The target is a Dabb family protein.

Target sequence: MIRNITLVRARSGHDRARMQDILAQLRAMRIRGMIGLWAGSDLGLREGNWDYGIVADLDDAEAYRRYDTDAEHNRIRGELAPLVEQIARSQIEV

Starting nanobody, numbered sequentially rather than by an antibody scheme: QVQLVESGGGLVQAGGTLKLSCAASGSSSRLLIMAWYRQAPGKQRELVASIYEDGTTQYADSVKGRFTISKDNAENTLYLRMNSLKPEDTAVYYCKAYYEEGNRIKAYWGQGTQVTVSS

Co-folded model of the target and the binder:
Amino acid sequence: MIRNITLVRARSGHDRARMQDILAQLRAMRIRGMIGLWAGSDLGLREGNWDYGIVADLDDAEAYRRYDTDAEHNRIRGELAPLVEQIARSQIEV
Amino acid sequence: QVQLVESGGGLVQAGGTLKLSCAASGSSSRLLIMAWYRQAPGKQRELVASIYEDGTTQYADSVKGRFTISKDNAENTLYLRMNSLKPEDTAVYYCKAYYEEGNRIKAYWGQGTQVTVSS
């Protein structure tokens, strides 16, 4: 199983309500081979944290390709793009 | 380096039609979204239309039913067909694209193409 971890640093002054709507759309996605998706605002438990986290658990590399090429997911990425300065990614085996 | 080059602008009478093109080149990075913007003299740039990966489109209210955005993925070219043009559509039209480049989301603008609609 693949755990796909995405950290987001938002642009200064980004529309926070719009971001929450986008995160809700991500949580609502249903893609074959995606076990689940969790997305939310950073809790601020340590200095230097990124602003948002997105975790998608996927069956295997083929499920990741479906996730990565999904049309709804890519539309949501397009909606996200104007709000985001940086993304960090790591994919781990679990 | 990403380059966006617009073409197809010009002078047209009210009620006329123009088709704008925006050719994108110079990147193997992931394209996230493309859009058309316009800027009339003394005004801020405004979004005219966007097209998403799944073919979904969005339009400003002022152009709905008159303008059509489309994209040719094979040629990496964005289009804007503008019908029933009005003098208030007079502006410089810009292509914009967002790319995921490494760990940054980068926006690129074209140089613009002038559209002038005479009454």

All structures and outcomes here are model-based predictions, and none has been tested experimentally.

## Step 1: Y52W

The Y52W variant is predicted to bind far less strongly than the starting design, our first incumbent. The binder's Y52, in CDR2, lies against R75, G78 and E79 on a target helix. With tryptophan there, no reliable complex emerges. Glycine lets a ring sit close to the helix, and the larger indole may not fit that space. The incumbent stays.

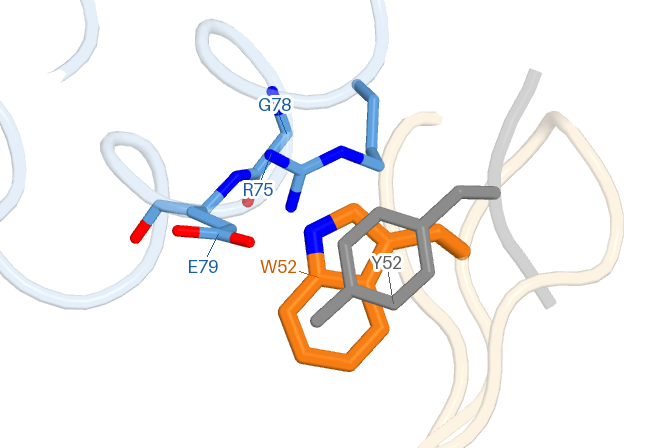
Y52W beside target R75, G78 and E79, with the old side chain gray, the new one orange and target residues blue. Only one of the repeated predictions is pictured each time, with dashes for its possible hydrogen bonds; the discussion ignores those that don't recur across predictions.

## Step 2: Y98W and N103L

On the matter of Y98W with N103L, both in CDR3, predicted binding suffers badly. In the incumbent, Y98 rests on target A81 and P82, while N103 makes a backbone hydrogen bond with I87 on a target strand. The variant cannot be placed with confidence. A bulkier ring could crowd the helix, or leucine could disturb the loop, but the two are not separated. Both are dropped.

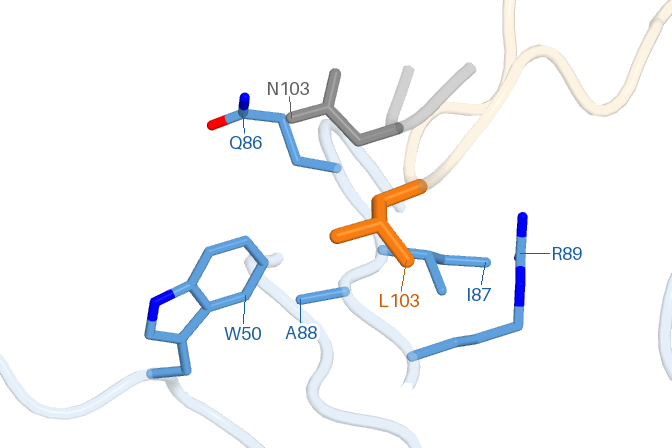
N103L near target Q86, I87 and R89, with the variant overlaid on the earlier pose.

## Step 3: E100R and R104E

In this model, E100R with R104E appears to leave the binder much worse at binding the target. These CDR3 residues form salt bridges in the incumbent, E100 with target R89 and R104 with target E85. The swap preserves net charge but would turn each pair into like charges, a plausible reason why no dependable pose is found. The incumbent holds.

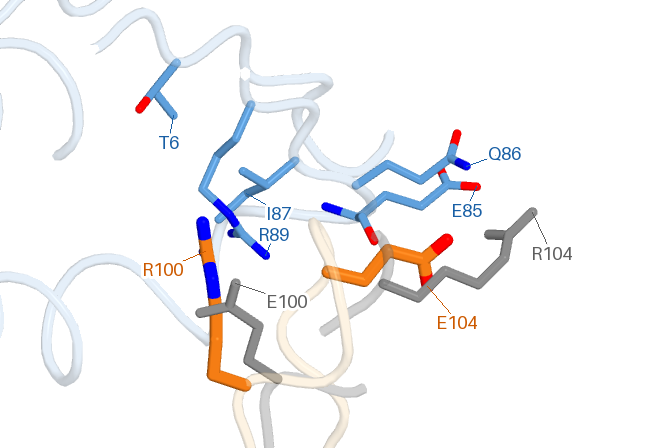
E100R and R104E near target E85, Q86 and R89, with the variant overlaid on the earlier pose.

## Step 4: N103S

The N103S variant is expected to bind about as strongly as the incumbent. Serine makes the same backbone hydrogen bond to target I87 as asparagine does. Because that bond uses main-chain atoms, exchanging one small polar side chain for another probably matters little. With nothing gained, N103 is kept.

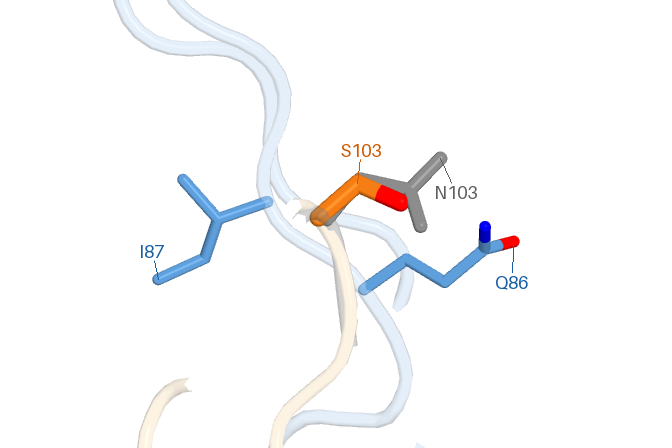
N103S next to target Q86 and I87.

## Step 5: Y52W, Y98R and I105L

For Y52W, Y98R and I105L together, predicted binding falls steeply. The incumbent's I105, in CDR3, nestles among target A81, V84 and I87, and its backbone hydrogen-bonds to target R11 and E85. Both tyrosines on the helix are replaced as well, and the variant has no trustworthy placement. Y52W alone is already very damaging, so this says little about the other mutations. None is kept.

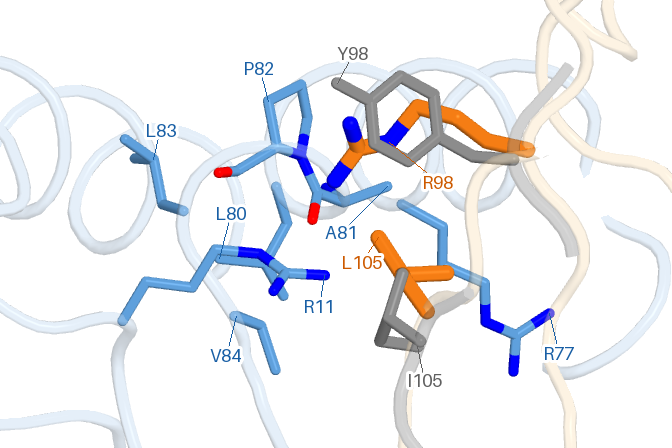
I105L and Y98R near target R11, A81, P82 and V84, with the variant overlaid on the earlier pose.

## Step 6: I33R and E100D

In this model, I33R with E100D seems to weaken binding greatly. The binder's I33, in CDR1, touches target G78, where a long, charged arginine may be hard to accommodate. Aspartate keeps the charge of E100 but has less reach toward target R89. Either could explain why the complex is no longer modelled reliably, and both are discarded.

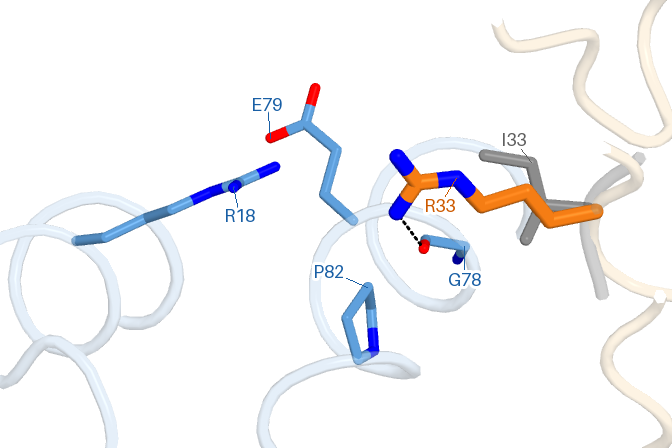
I33R near target R18, G78, E79 and P82.

## Step 7: I33H

The I33H variant is predicted to bind more strongly. Histidine sits against target G78 just as isoleucine does, so the contacts alone do not explain the gain. A compact ring may lie comfortably on the flat patch that glycine leaves on the helix. This variant becomes the incumbent.

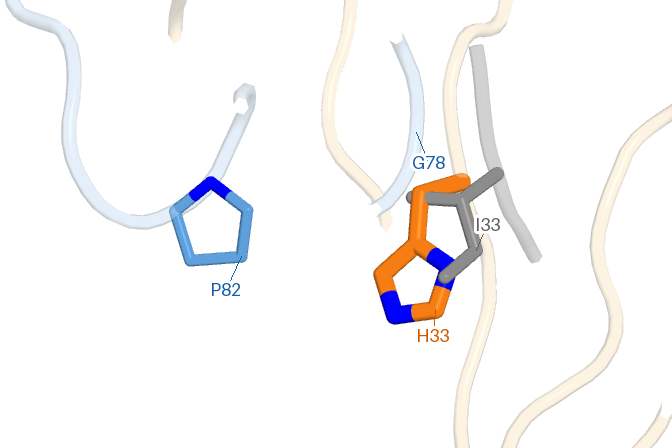
I33H beside target G78 and P82.

## Step 8: R30Q, Y98R and E100F

With R30Q, Y98R and E100F, computed binding suffers severely. In the incumbent, CDR1 residue R30 hydrogen-bonds to target N74, though it lies near the like charge of target R77. Glutamine would relieve that repulsion, but the variant also gives up the ring against target A81 and P82 and the acid paired with target R89. No convincing pose results, and the cause cannot be assigned. The incumbent stays.

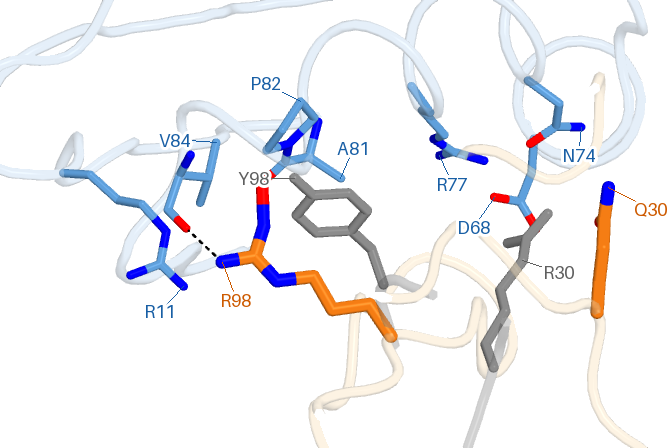
Y98R and R30Q near target D68, N74, R77, A81 and P82.

## Step 9: D54Y

In this model, D54Y appears to leave the binder no better or worse at binding the target. In CDR2, D54 touches target A71 and R75, whereas tyrosine lies against target T69 and N74. The binder's E53 gains a salt bridge with target R77 but loses contact with target N74, and the binder's R30 loses its hydrogen bond to that same asparagine. Gains and losses seem to cancel, so D54 is retained.

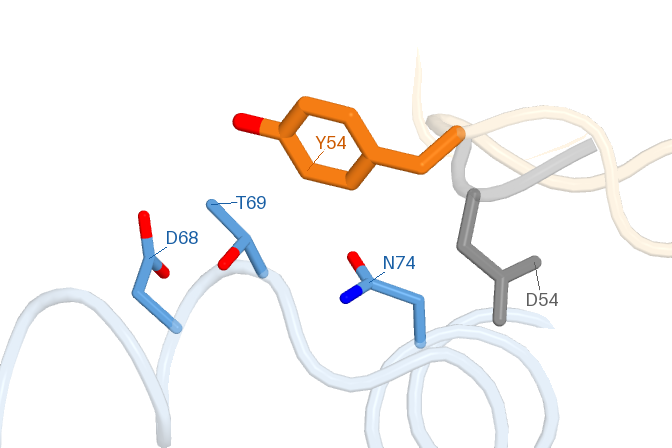
D54Y near target D68, T69 and N74, with the old binder overlaid on the new pose.

## Step 10: Y52W and Y98R

The variant carrying Y52W and Y98R is expected to bind far less strongly. It replaces both tyrosines that cover the target helix between R75 and P82, and its position on the target becomes uncertain. As in step 5, the tryptophan could account for this by itself, leaving the cost of Y98R unknown. Neither mutation goes forward.

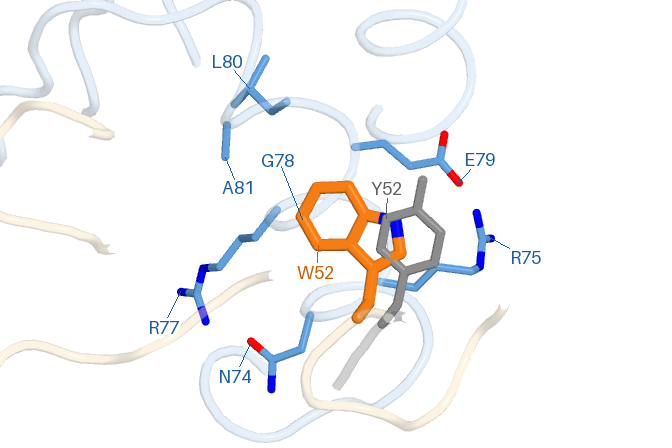
Y52W near target R75, G78 and E79, with the variant overlaid on the earlier pose.

## Step 11: R30K and Y98S

On the matter of R30K with Y98S, predicted binding drops sharply. Lysine keeps the charge of R30 but lacks the guanidinium group, which may matter for the hydrogen bond to target N74. Serine is too small to cover target A81 and P82 as tyrosine does. The pair yields no reliable complex, and either mutation may be responsible. The incumbent holds.

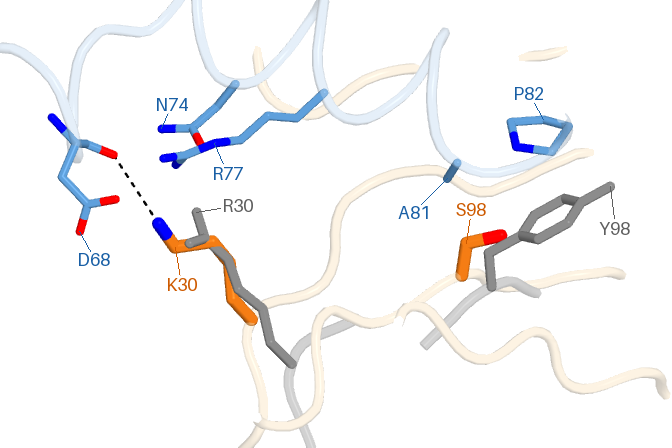
R30K and Y98S near target D68, N74, R77, A81 and P82.

## Step 12: I105V

In this model, I105V appears to make the binder better at binding the target. Valine keeps the nonpolar contacts with target A81, V84 and I87, along with the backbone hydrogen bonds to target R11 and E85. The unchanged contacts offer no explanation, though a shorter side chain that is still beta-branched may settle more easily beside the strand. V105 joins H33 in the new incumbent.

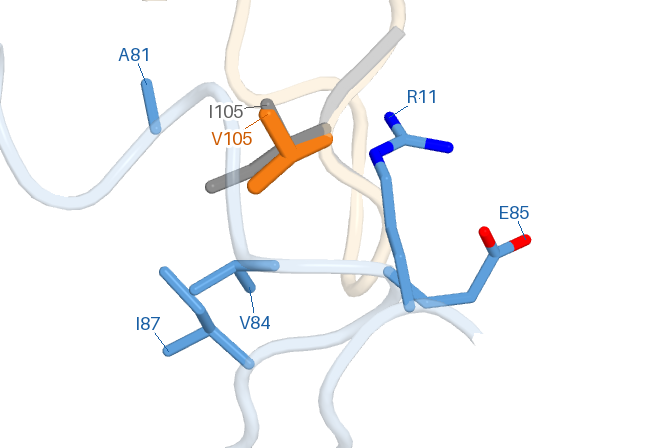
I105V among target R11, A81, V84, E85 and I87.

## Step 13: R104D

The R104D variant is predicted to bind less strongly. R104 forms a salt bridge with target E85 and leans on target Q86. Aspartate hydrogen-bonds to Q86 instead, and the binder's V105 gains contact with target E85, but these evidently do not compensate. The likely costs are the lost bridge, less coverage of Q86 and a negative charge near E85, which also fits step 3. The mutation is dropped.

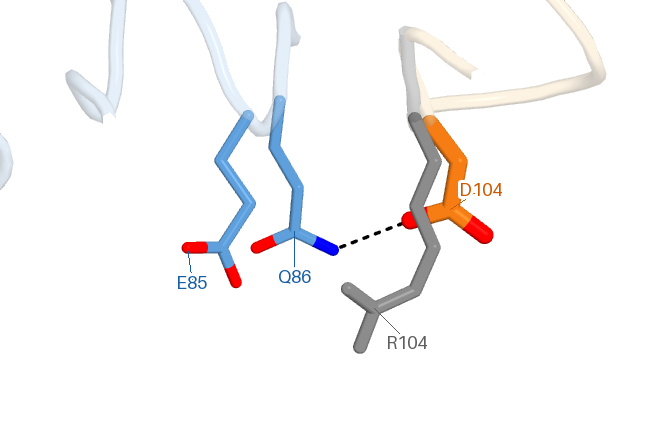
R104D beside target E85 and Q86.

## Step 14: Y52F, Y98R and N103W

For Y52F, Y98R and N103W together, modelled binding suffers heavily. Phenylalanine keeps a ring for target G78 but removes the hydroxyl. Arginine puts a charge by nonpolar target A81 and P82, and tryptophan adds bulk where the binder's backbone pairs with target I87. With no dependable structure for the variant, these possible causes cannot be told apart. The incumbent stays.

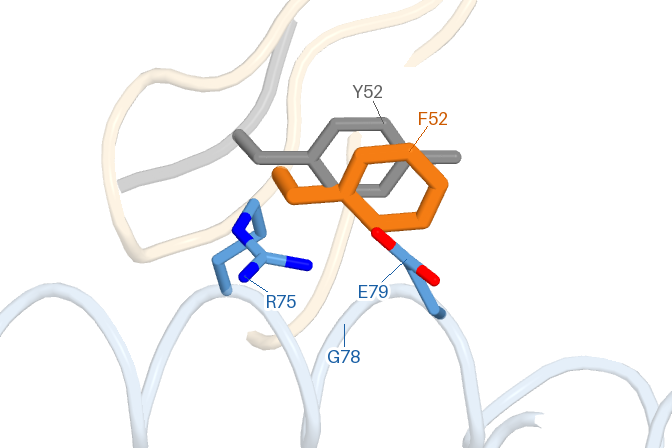
Y52F near target R75, G78 and E79, with the variant overlaid on the earlier pose.

## Step 15: E53T, E100W and V105N

In this model, E53T, E100W and V105N together appear to leave the binder much worse at binding. In the incumbent, E53 in CDR2 touches target N74. Besides shortening that side chain, the variant removes the acid facing target R89 and brings a polar amide to the nonpolar patch of target A81, V84 and I87. The last two changes look unfavorable, but none is isolated and no credible pose is found. All are discarded.

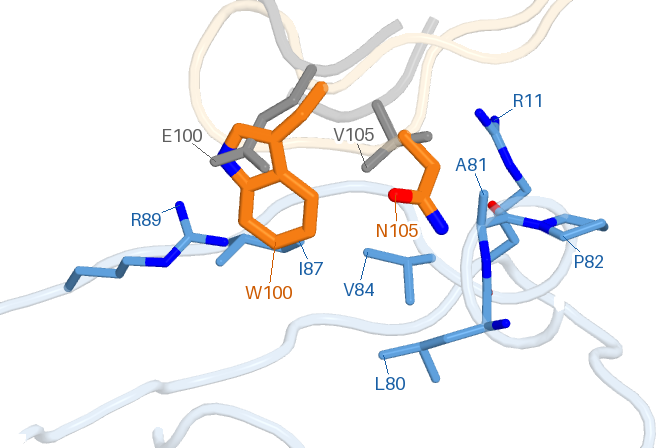
V105N and E100W near target A81, V84, I87 and R89, with the variant overlaid on the earlier pose.

## Step 16: Q58K and R104Y

The variant with Q58K and R104Y is predicted to bind more strongly. In CDR2, Q58 only grazes target R18, while lysine forms a salt bridge with target E79 despite lying near the positive R18. Y104 gives up the bridge to target E85 but both rests on and hydrogen-bonds to target Q86. Unlike aspartate, it covers the strand without adding negative charge, which may be why the loss is tolerated. The credit cannot be divided, and both mutations enter the incumbent.

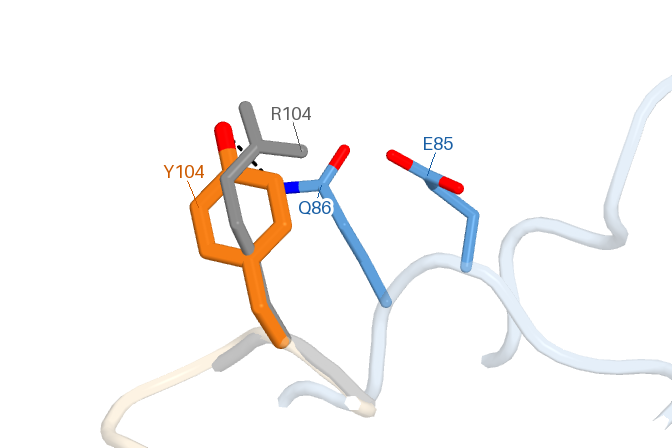
R104Y beside target E85 and Q86.

## Step 17: H33V, D54Y and T56I

On the matter of H33V, D54Y and T56I, predicted binding improves. V33 keeps the contact with target G78. Y54 trades the salt bridge that D54 makes with target R75 in the incumbent for a broader fit against target T69, A71 and N74. In CDR2, I56 touches target R75 as threonine does and also reaches target A71. The binder's Y52 gains a hydrogen bond to target E79.

Fuller coverage of the helix may explain the gain. D54Y alone is neutral in step 9, so any benefit from it probably depends on its surroundings. All three mutations are carried forward.

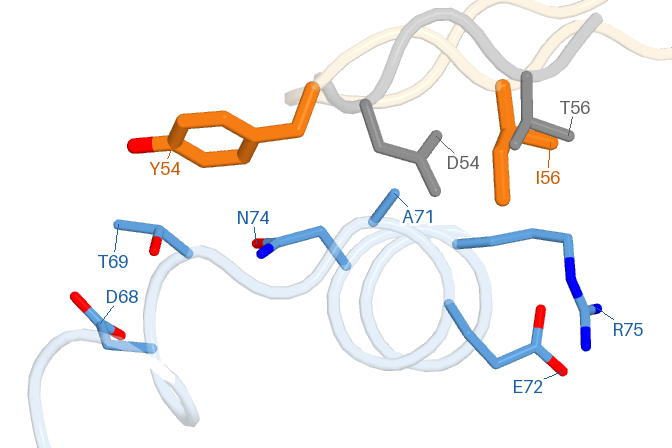
D54Y and T56I near target T69, A71, N74 and R75, with the old binder overlaid on the new pose.

## Step 18: Y52M

In this model, Y52M appears to leave the binder far worse at binding the target. Methionine still touches target R75, G78 and E79 but cannot make tyrosine's hydrogen bond to E79. Elsewhere, the binder's R30 loses hydrogen bonds to target N74 and the backbone of target D68, and the binder's Y54 loses contact with target A71. Taken with Y52W, this suggests that tyrosine's particular shape and hydroxyl help seat the neighboring loops. Y52 is kept.

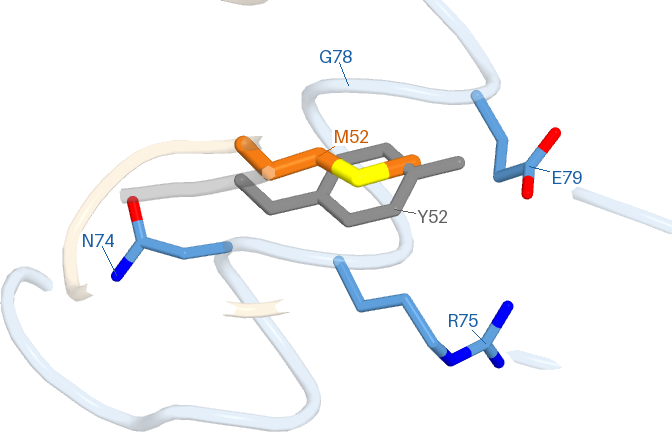
Y52M near target N74, R75, G78 and E79.

## The resulting design

The best design is the incumbent from step 17, which differs from the start by I33V, D54Y, T56I, Q58K, R104Y and I105V. Its interface is modelled with confidence, and it is predicted to bind far better than the starting nanobody.

Final sequence: QVQLVESGGGLVQAGGTLKLSCAASGSSSRLLVMAWYRQAPGKQRELVASIYEYGITKYADSVKGRFTISKDNAENTLYLRMNSLKPEDTAVYYCKAYYEEGNYVKAYWGQGTQVTVSS

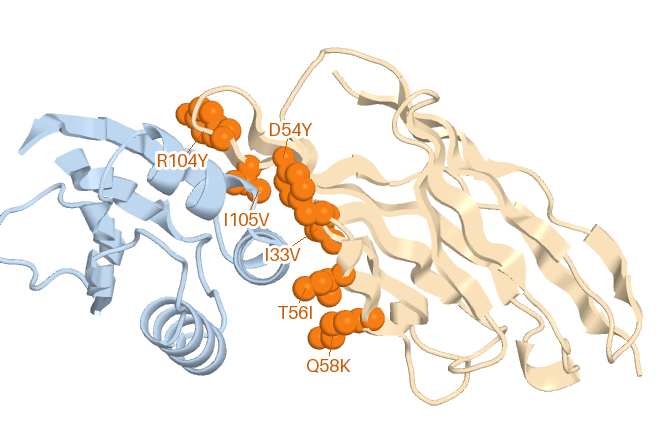
The whole final complex, with the target pale blue, the binder pale orange and the side chains that differ from the start as orange spheres.

## What the target wants

The predictions favor a binder that covers the target's helical surface from D68 to P82 and pairs its CDR3 backbone with the adjoining strand. On the helix, the clearest preference is for tyrosine at binder position 52, over target G78 and bonded to E79. Binder position 33 suits a compact side chain such as histidine or valine. Tyrosine at 54 and isoleucine at 56 are favored as part of a group, and lysine at 58 offers a partner for target E79.

Along the strand, the predictions favor valine at binder position 105, against target A81, V84 and I87, with its backbone bonded to target R11 and E85. Position 104 accepts arginine or tyrosine, each long enough to cover target Q86. Position 103 works through its backbone and takes asparagine or serine.

The binder's R30 (facing target D68 and N74), Y98 (on target A81 and P82) and E100 (paired with target R89) look safest left alone. Every variant altering them is predicted to bind far worse, although none changes them singly. The best-supported things to avoid are tryptophan or methionine at binder position 52 and an acid at 104, beside target E85.